# Designing a minibinder against a BrnT family toxin

A surface that mixes oily side chains with charges and exposed backbone poses a chemical dilemma. Covering the nonpolar groups releases ordered water, but covering the polar ones removes hydrogen bonds that a binder may have to replace. This site on a bacterial BrnT family toxin offered such a mixture, spread over strands, loops and a stretch of helix.

Target sequence: MDRLTGITGFQWDEGNLSKNPGKHGVANSESEDIFFNEPLIVADDMKHSGIERRWFALGKTNAERRLFVVFTIRKDKIRIISSRDMNRKEQNSYEKAEKNSSGIQD

Starting 66-residue binder: QERGVARAYNEMKRIARRYKANGDDGYLSELYRVRREARRAAPDPDEARVLDALFDILIEKAKRRQ

Here is the predicted structure of the unmutated complex.
């Protein structure tokens, strides 16, 4: 089986391979998509950073699905922890970023 | 005053967008400089690793066909 994304930039193992597809209906490739599409909002997830620091990202899949993704870094790669559709507040923030990235931000 | 990964990444995105639009090697050089400065300013190794990972993705994307 070709692990097309597990070696390049992303870290997958038994602990996260089936979590998001099963729970939220988000394919692992969709979670990876958002890091390659614009806009991408990244912020420190201080609220949930316990033993291991976490960040969250807001982004779009190749099919324009808008996701909220929590990730950390393992072995110098992005490890997806949680991935789900954006809620309304997150979508509002993302739409502002889309307007900024589609034109001269001034 | 801590800016964190979000600010550094946003600066890199702005420069990468200009590189993609223009293809100017000056913008590419500027992108690498901003990454170096952001890494130097990173307060801990985890932040530096996130910046490196995001930078690699951003560079790959910026070099894709326009």
């Amino acid at each position: 089986m070709d692990r097309l994304t597990g070696i390049t930039g992303f870290q997958w193992d038994e602990g996260n391979l089936s979590k998001n597809p099963g729970k939220h209906g988000v394919a692992n490739s969709e979670s990876e998509d958002i890091f390659f599409n614009e806009p991408l909002i990244v912020a420190d997830d201080m609220k949930h950073s316990g033993i291991e620091r976490r960040w969250f990202a807001l982004g779009k899949t190749n099919a324009e699905r808008r996701l909220f993704v929590v990730f950390t870094i393992r072995k110098d790669k992005i490890r997806i922890i949680s991935s789900r559709d954006m809620n309304r507040k997150e979508q509002n923030s993302y739409e502002k970023a889309e307007k900024n990235s589609s034109g001269i931000q001034d | 005053q801590e800016r964190g990964v979000a600010r550094a990444y946003n600066e890199m995105k702005r420069i990468a967008r200009r590189y993609k639009a223009n293809g100017d090697d000056g913008y590419l050089s500027e992108l690498y400089r901003v990454r170096r400065e952001a890494r130097r300013a990173a307060p801990d190794p985890d932040e530096a690793r996130v910046l490196d990972a995001l930078f690699d993705i951003l560079i790959e994307k910026a070099k894709r066909r326009q």

All structures and outcomes here were computed, and none was measured at the bench. Each mutant was made from the best design so far and compared with it. Mutations always refer to the binder, and the toxin's residues are marked as the target's. The starting binder could not be placed reliably on the target.

## G4I/R17K

G4I/R17K was predicted to be neutral. In the binder's first helix, it replaced a flexible glycine with a branched hydrocarbon and exchanged one positive side chain for another. The binding mode remained uncertain, so no contacts could be assigned, and the starting design was retained.

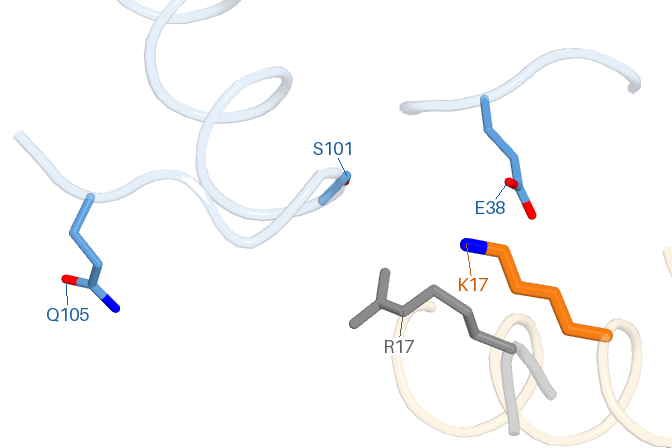
R17K near target E38, S101 and Q105, with the old side chain gray, the new one orange and the target's residues blue, as in all the close-ups. The close-ups each come from a single predicted structure, whose polar contacts are dashed; the text counts only contacts that most of the models share.

## D44A

D44A was disfavored by the calculation and discarded. It removed a carboxylate from the loop before the binder's third helix. Aspartate often helps to start a helix, but with neither version convincingly docked, the contacts offered no explanation.

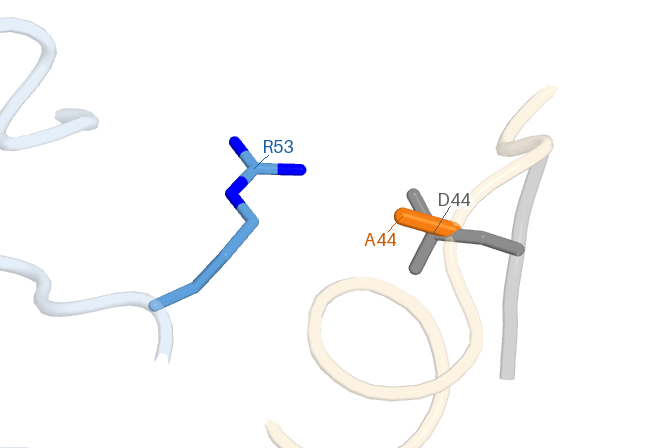
D44A with target R53.

## E60L

The prediction for E60L was neutral. Exchanging an acid for a nonpolar side chain in the third helix left the binder without a dependable placement, so the result said little about what this position needed. The starting sequence stayed.

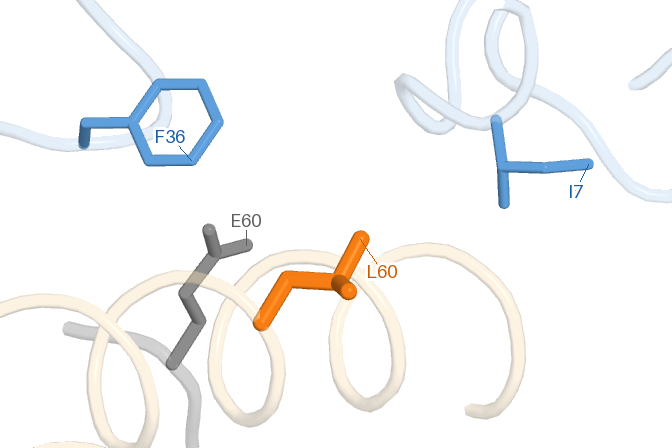
E60L with target I7 and F36.

## A62I

A62I was strongly favored by the calculation and became the best design so far. The binder now had a credible docked position, yet I62, late in the third helix, made no consistent contact with the target. The effect was presumably indirect: a larger hydrophobic side chain may have helped hold the binder's helices together.

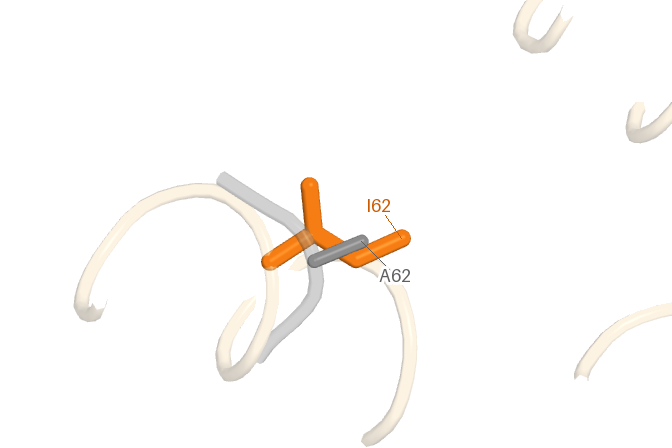
A62I, with the old binder laid onto the new pose and no target residue close enough to draw.

## A6I/V50L

A6I/V50L was predicted to be beneficial and was carried forward. In the first helix, A6 had touched target I41 and V42, whereas I6 rested on V42 alone. In the third, L50 lay against target W55, F71 and I73, as valine had. Binder E47 gained a salt bridge to target R53 while approaching the like-charged target D44. Binder R3 and N10 lost hydrogen bonds to the target backbone, and binder E2 left target I41.

Larger side chains may have filled the space against the target's strands better, but neither mutation could be credited alone.

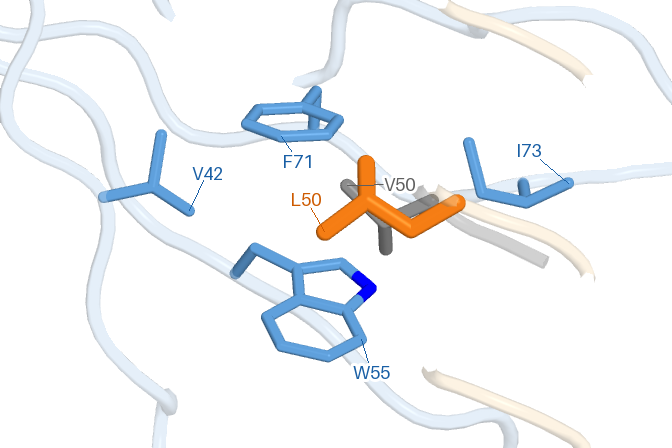
V50L with target V42, W55, F71 and I73.

## K13D/D46E

K13D/D46E was predicted to be highly deleterious and was dropped. Binder K13 had lain against target F36 and hydrogen-bonded to the backbone of target N37; aspartate instead put a negative charge near target E38. Binder D46 had touched target W55 and formed a salt bridge with target R53. The longer glutamate still touched that arginine and bonded to its backbone, but lost the salt bridge and the tryptophan contact.

The binder also shifted, pulling its I57 and E60 away from target I7. Either mutation could have started the disruption.

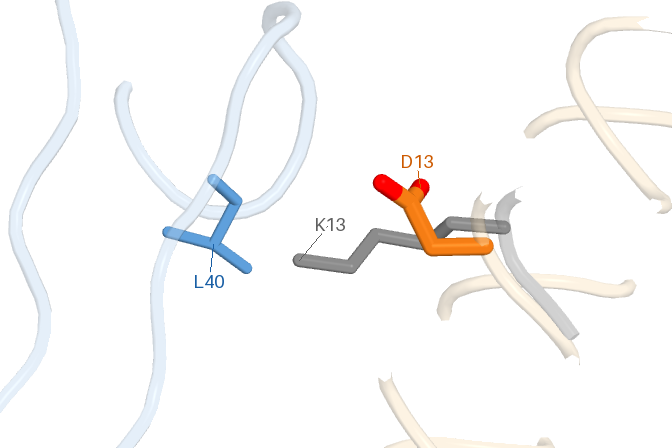
K13D with target L40, the old binder laid onto the new pose.

## E2D

E2D made no appreciable difference to the prediction and was not kept. It shortened an acidic side chain near the binder's N-terminus, where neither version engaged the target consistently.

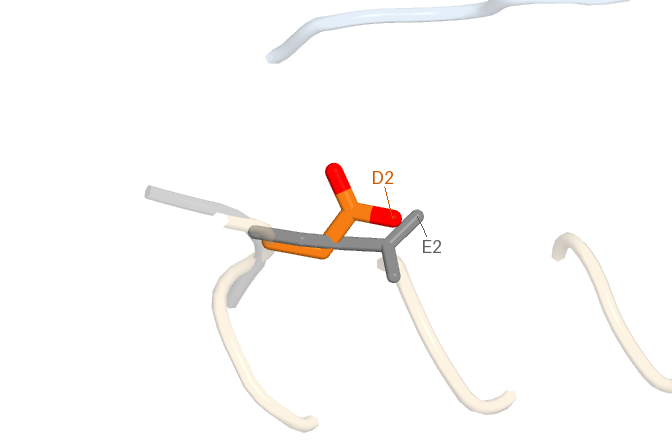
E2D, with no target residue close enough to draw.

## N10E

N10E came out neutral in the calculation and was set aside. Binder N10, in the first helix, had only grazed target E38 and L40. Glutamate brought a like charge near target E38, and binder K13 lost contact with target F36. Both changes looked unfavorable, but solvent may have screened the repulsion.

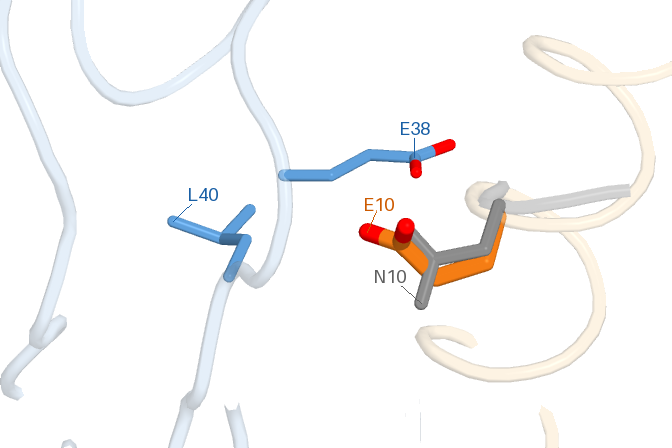
N10E with target E38 and L40.

## D46T/L50A

The calculation heavily disfavored D46T/L50A, which was rejected. Threonine removed the charge that had paired with target R53, while alanine removed most of the side chain covering target W55, F71 and I73. The binder no longer docked reliably. This end of the third helix appeared to be an anchor, although the two losses could not be separated.

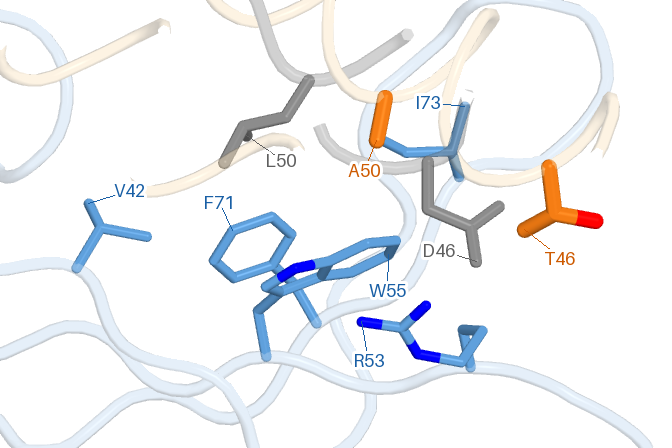
L50A and D46T with target V42, R53, W55, F71 and I73.

## E47Y

E47Y was predicted to be neutral, so glutamate stayed. E47 had formed a salt bridge with target R53 while sitting near the negative target D44. Tyrosine leaned against target D44, R53 and W55 and hydrogen-bonded to that aspartate and tryptophan. Meanwhile, binder R3 lost its salt bridge to target D44. The gains and losses may simply have cancelled.

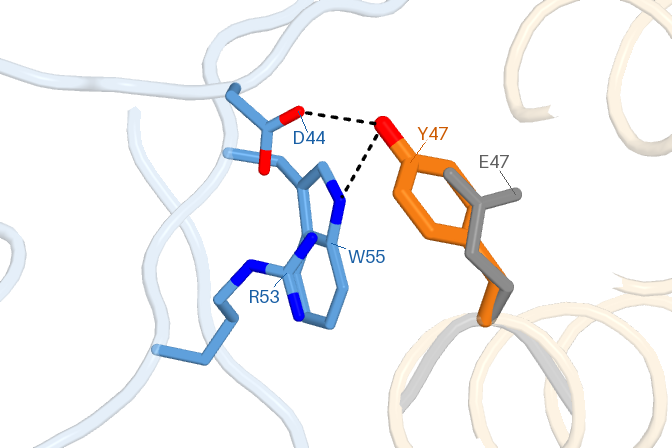
E47Y with target D44, R53 and W55.

## E60L in the A6I/V50L/A62I background

On this background, too, E60L was neutral in the calculation and was not adopted. Glutamate had touched target I7 and T8, hydrogen-bonding to the side chain of target T8 and the backbone of target T8 and G9. Leucine merely brushed this loop. Binder A53 and L54 gained contact with target I78, while binder I57 lost it. The hydrogen bonds thus seemed dispensable, perhaps because the helix could settle differently.

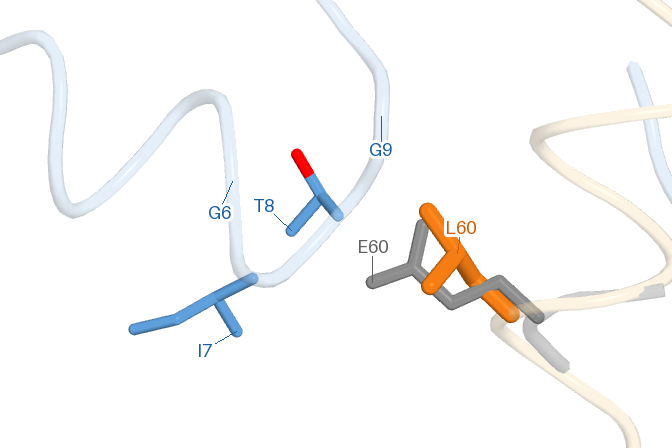
E60L with target G6, I7, T8 and G9.

## R49V

The calculation neither favored nor disfavored R49V. In the third helix, valine made firmer contact with target I73 than arginine had. This extra nonpolar contact brought no evident reward, and arginine was retained.

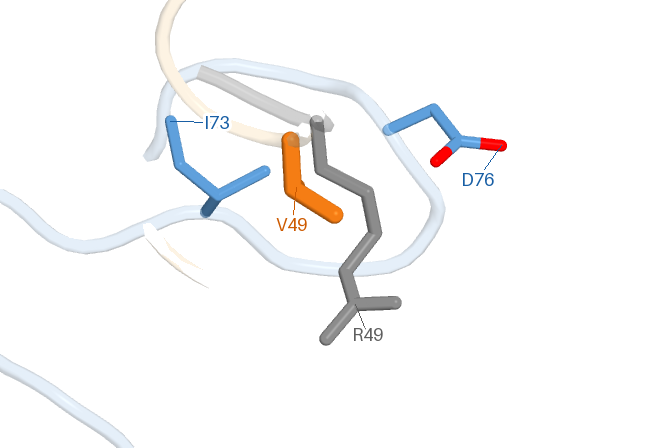
R49V with target I73 and D76.

## I57V/E60W

I57V/E60W was predicted to be deleterious and went no further. Binder I57 had nestled among target I7, G9, F10, F35, F36 and I78. Valine, one carbon smaller, no longer reached target I7 or F35. Binder W60 touched target I7 but lacked glutamate's hydrogen bonds, and binder R64 lost its bond to the target G6 backbone.

Since E60L had been tolerated, the missing E60 bonds were an unlikely sole cause. The smaller valine, the bulky tryptophan or both could have been responsible.

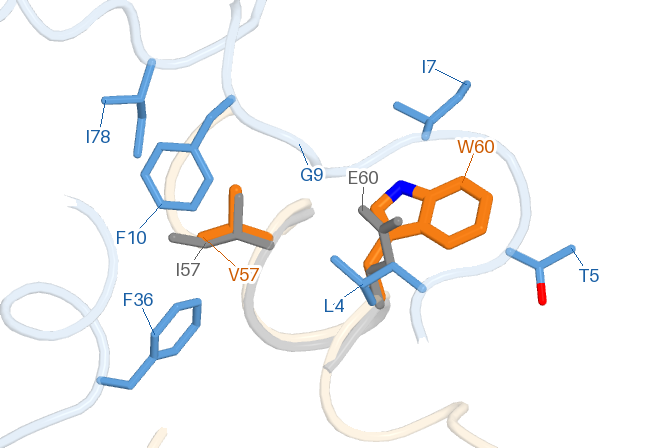
I57V and E60W with target L4, T5, I7, G9, F10, F36 and I78.

## I57A

On its own, I57A was disfavored by the calculation, and isoleucine stayed. Alanine reached only target G9 and F36, giving up target I7, F10, F35 and I78. Binder E60 also lost its hydrogen bonds to the target backbone. This single mutation suggested that bulk at position 57 both filled a hydrophobic hollow and steadied neighboring contacts.

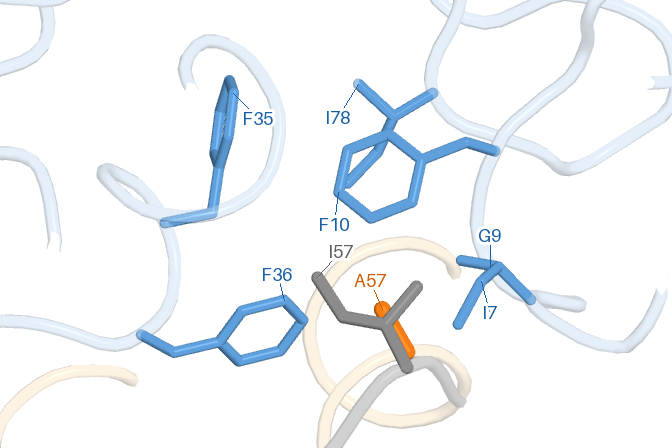
I57A with target I7, G9, F10, F35, F36 and I78.

## K13L

The calculation favored K13L, making it the best design so far. Leucine gave up lysine's hydrogen bond to the target N37 backbone, kept the contact with target F36 and added one with target E38. Binder N10 regained a hydrogen bond to the target L40 backbone, and binder R14 settled against target E38.

A positive charge might have seemed ideal near a glutamate. Leucine, however, can cover a phenylalanine without the cost of stripping water from a charge, which may explain the preference.

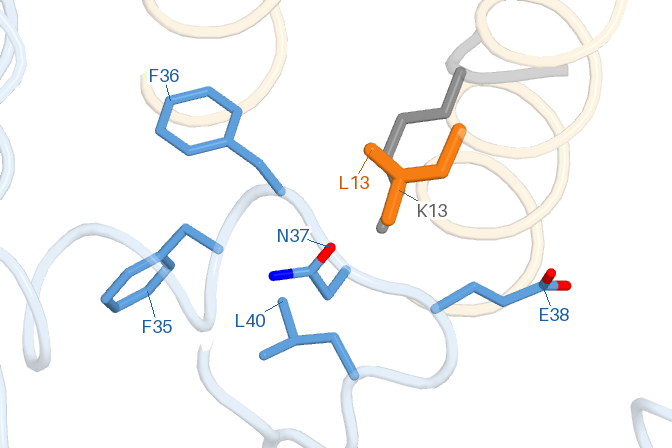
K13L with target F35, F36, N37, E38 and L40.

## R17E

R17E was predicted to be neutral and was not carried forward. The charge reversal broke a salt bridge to target E38, leaving this first-helix position without a lasting partner. Exposed salt bridges often contribute little, because water solvates the separated charges well.

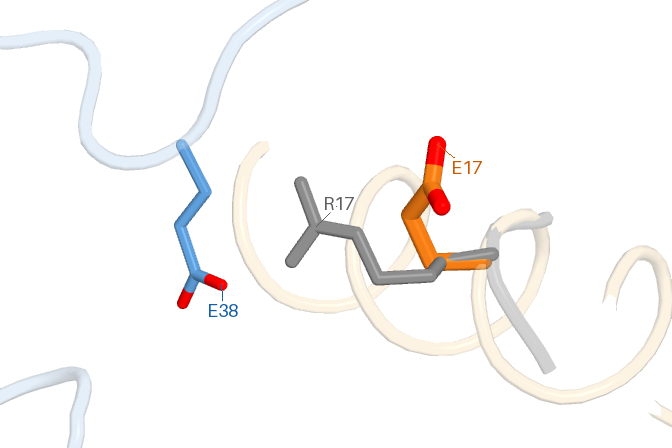
R17E with target E38.

## I57H/L58E

I57H/L58E was strongly disfavored by the calculation and abandoned. Histidine put a polar ring where isoleucine had filled the hydrophobic hollow, and glutamate replaced a leucine that had only skimmed target F36. No trustworthy binding mode remained. Poor burial of histidine was a plausible cause, but the new charge could also have disturbed the binder's own fold.

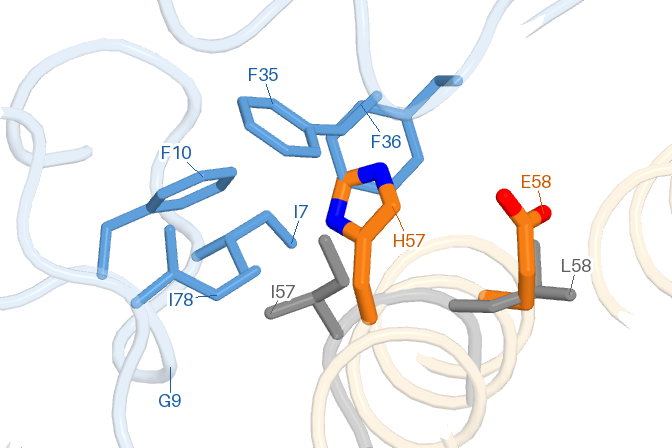
I57H and L58E with target I7, G9, F10, F35, F36 and I78, the mutant laid onto the earlier design's pose.

## D46K/I57L

The predicted effect of D46K/I57L was deleterious, and it was not kept. Lysine still touched target R53, but like charges now stood where a salt bridge had been. Binder D44 and E47 lost their bridges to that arginine as well. Binder L57 preserved isoleucine's contacts except for target I7. The charge reversal looked the likelier culprit, although neither mutation was tested alone.

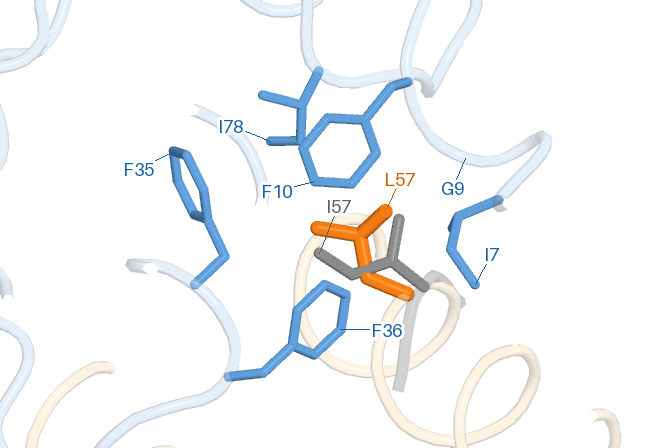
I57L with target I7, G9, F10, F35, F36 and I78.

## R64N

R64N proved neutral in the calculation, and arginine remained. Near the binder's C-terminus, R64 had touched target G6 and hydrogen-bonded to its backbone. The shorter asparagine made only glancing contact with target G6 and I7, suggesting that this peripheral bond mattered little.

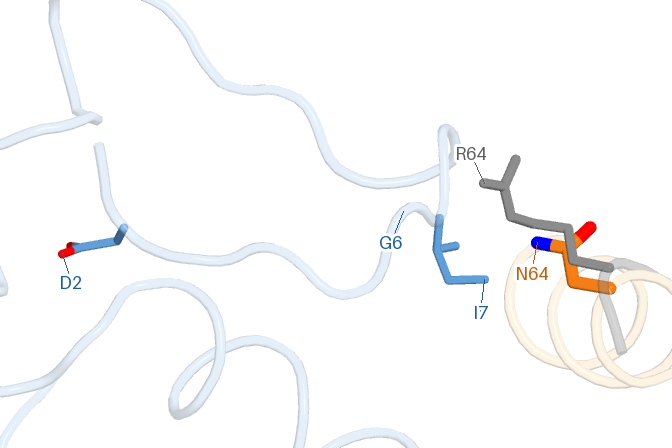
R64N with target D2, G6 and I7.

## What the predictions favor at this site

The best design overall carried A6I/K13L/V50L/A62I. It was strongly favored over the starting binder, and its interface was predicted with confidence.

Final sequence: QERGVIRAYNEMLRIARRYKANGDDGYLSELYRVRREARRAAPDPDEARLLDALFDILIEKIKRRQ

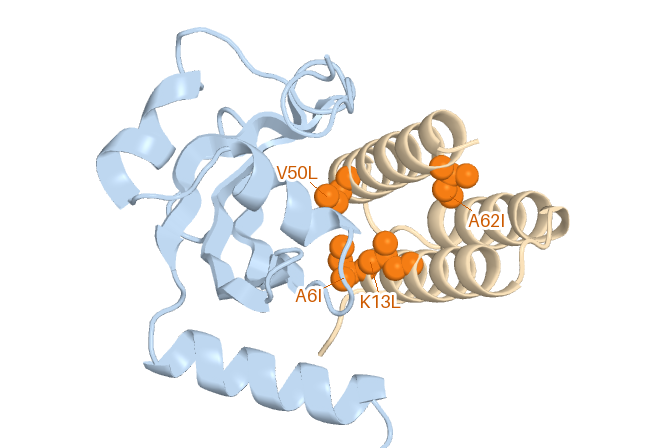
The final complex, with the target pale blue, the binder pale orange and the side chains that differ from the start shown as orange spheres.

The predictions favored substantial aliphatic side chains against the target's nonpolar surfaces. Binder I57 filled the hollow around target F10, F35, F36 and I78, and binder L13 covered target F36. Binder L50 on target W55 and F71 and binder I6 on target V42 were supported as a pair. Isoleucine at binder position 62 was favored too, probably for its effect on the fold.

Among the charged contacts, the calculations pointed to acidic residues around target R53, especially a short aspartate at binder position 46. Every mutant that replaced it was disfavored, though each carried a second mutation. Binder positions 10, 17, 47, 49, 60 and 64 each tolerated a different side chain.

On these predictions, a designer should avoid shrinking binder position 57 and, on the less direct evidence of double mutants, avoid making it polar, trimming position 50, or placing an acid at 13 or a positive charge at 46. The favored binder had well-filled hydrophobic contacts, with an acidic cluster facing target R53.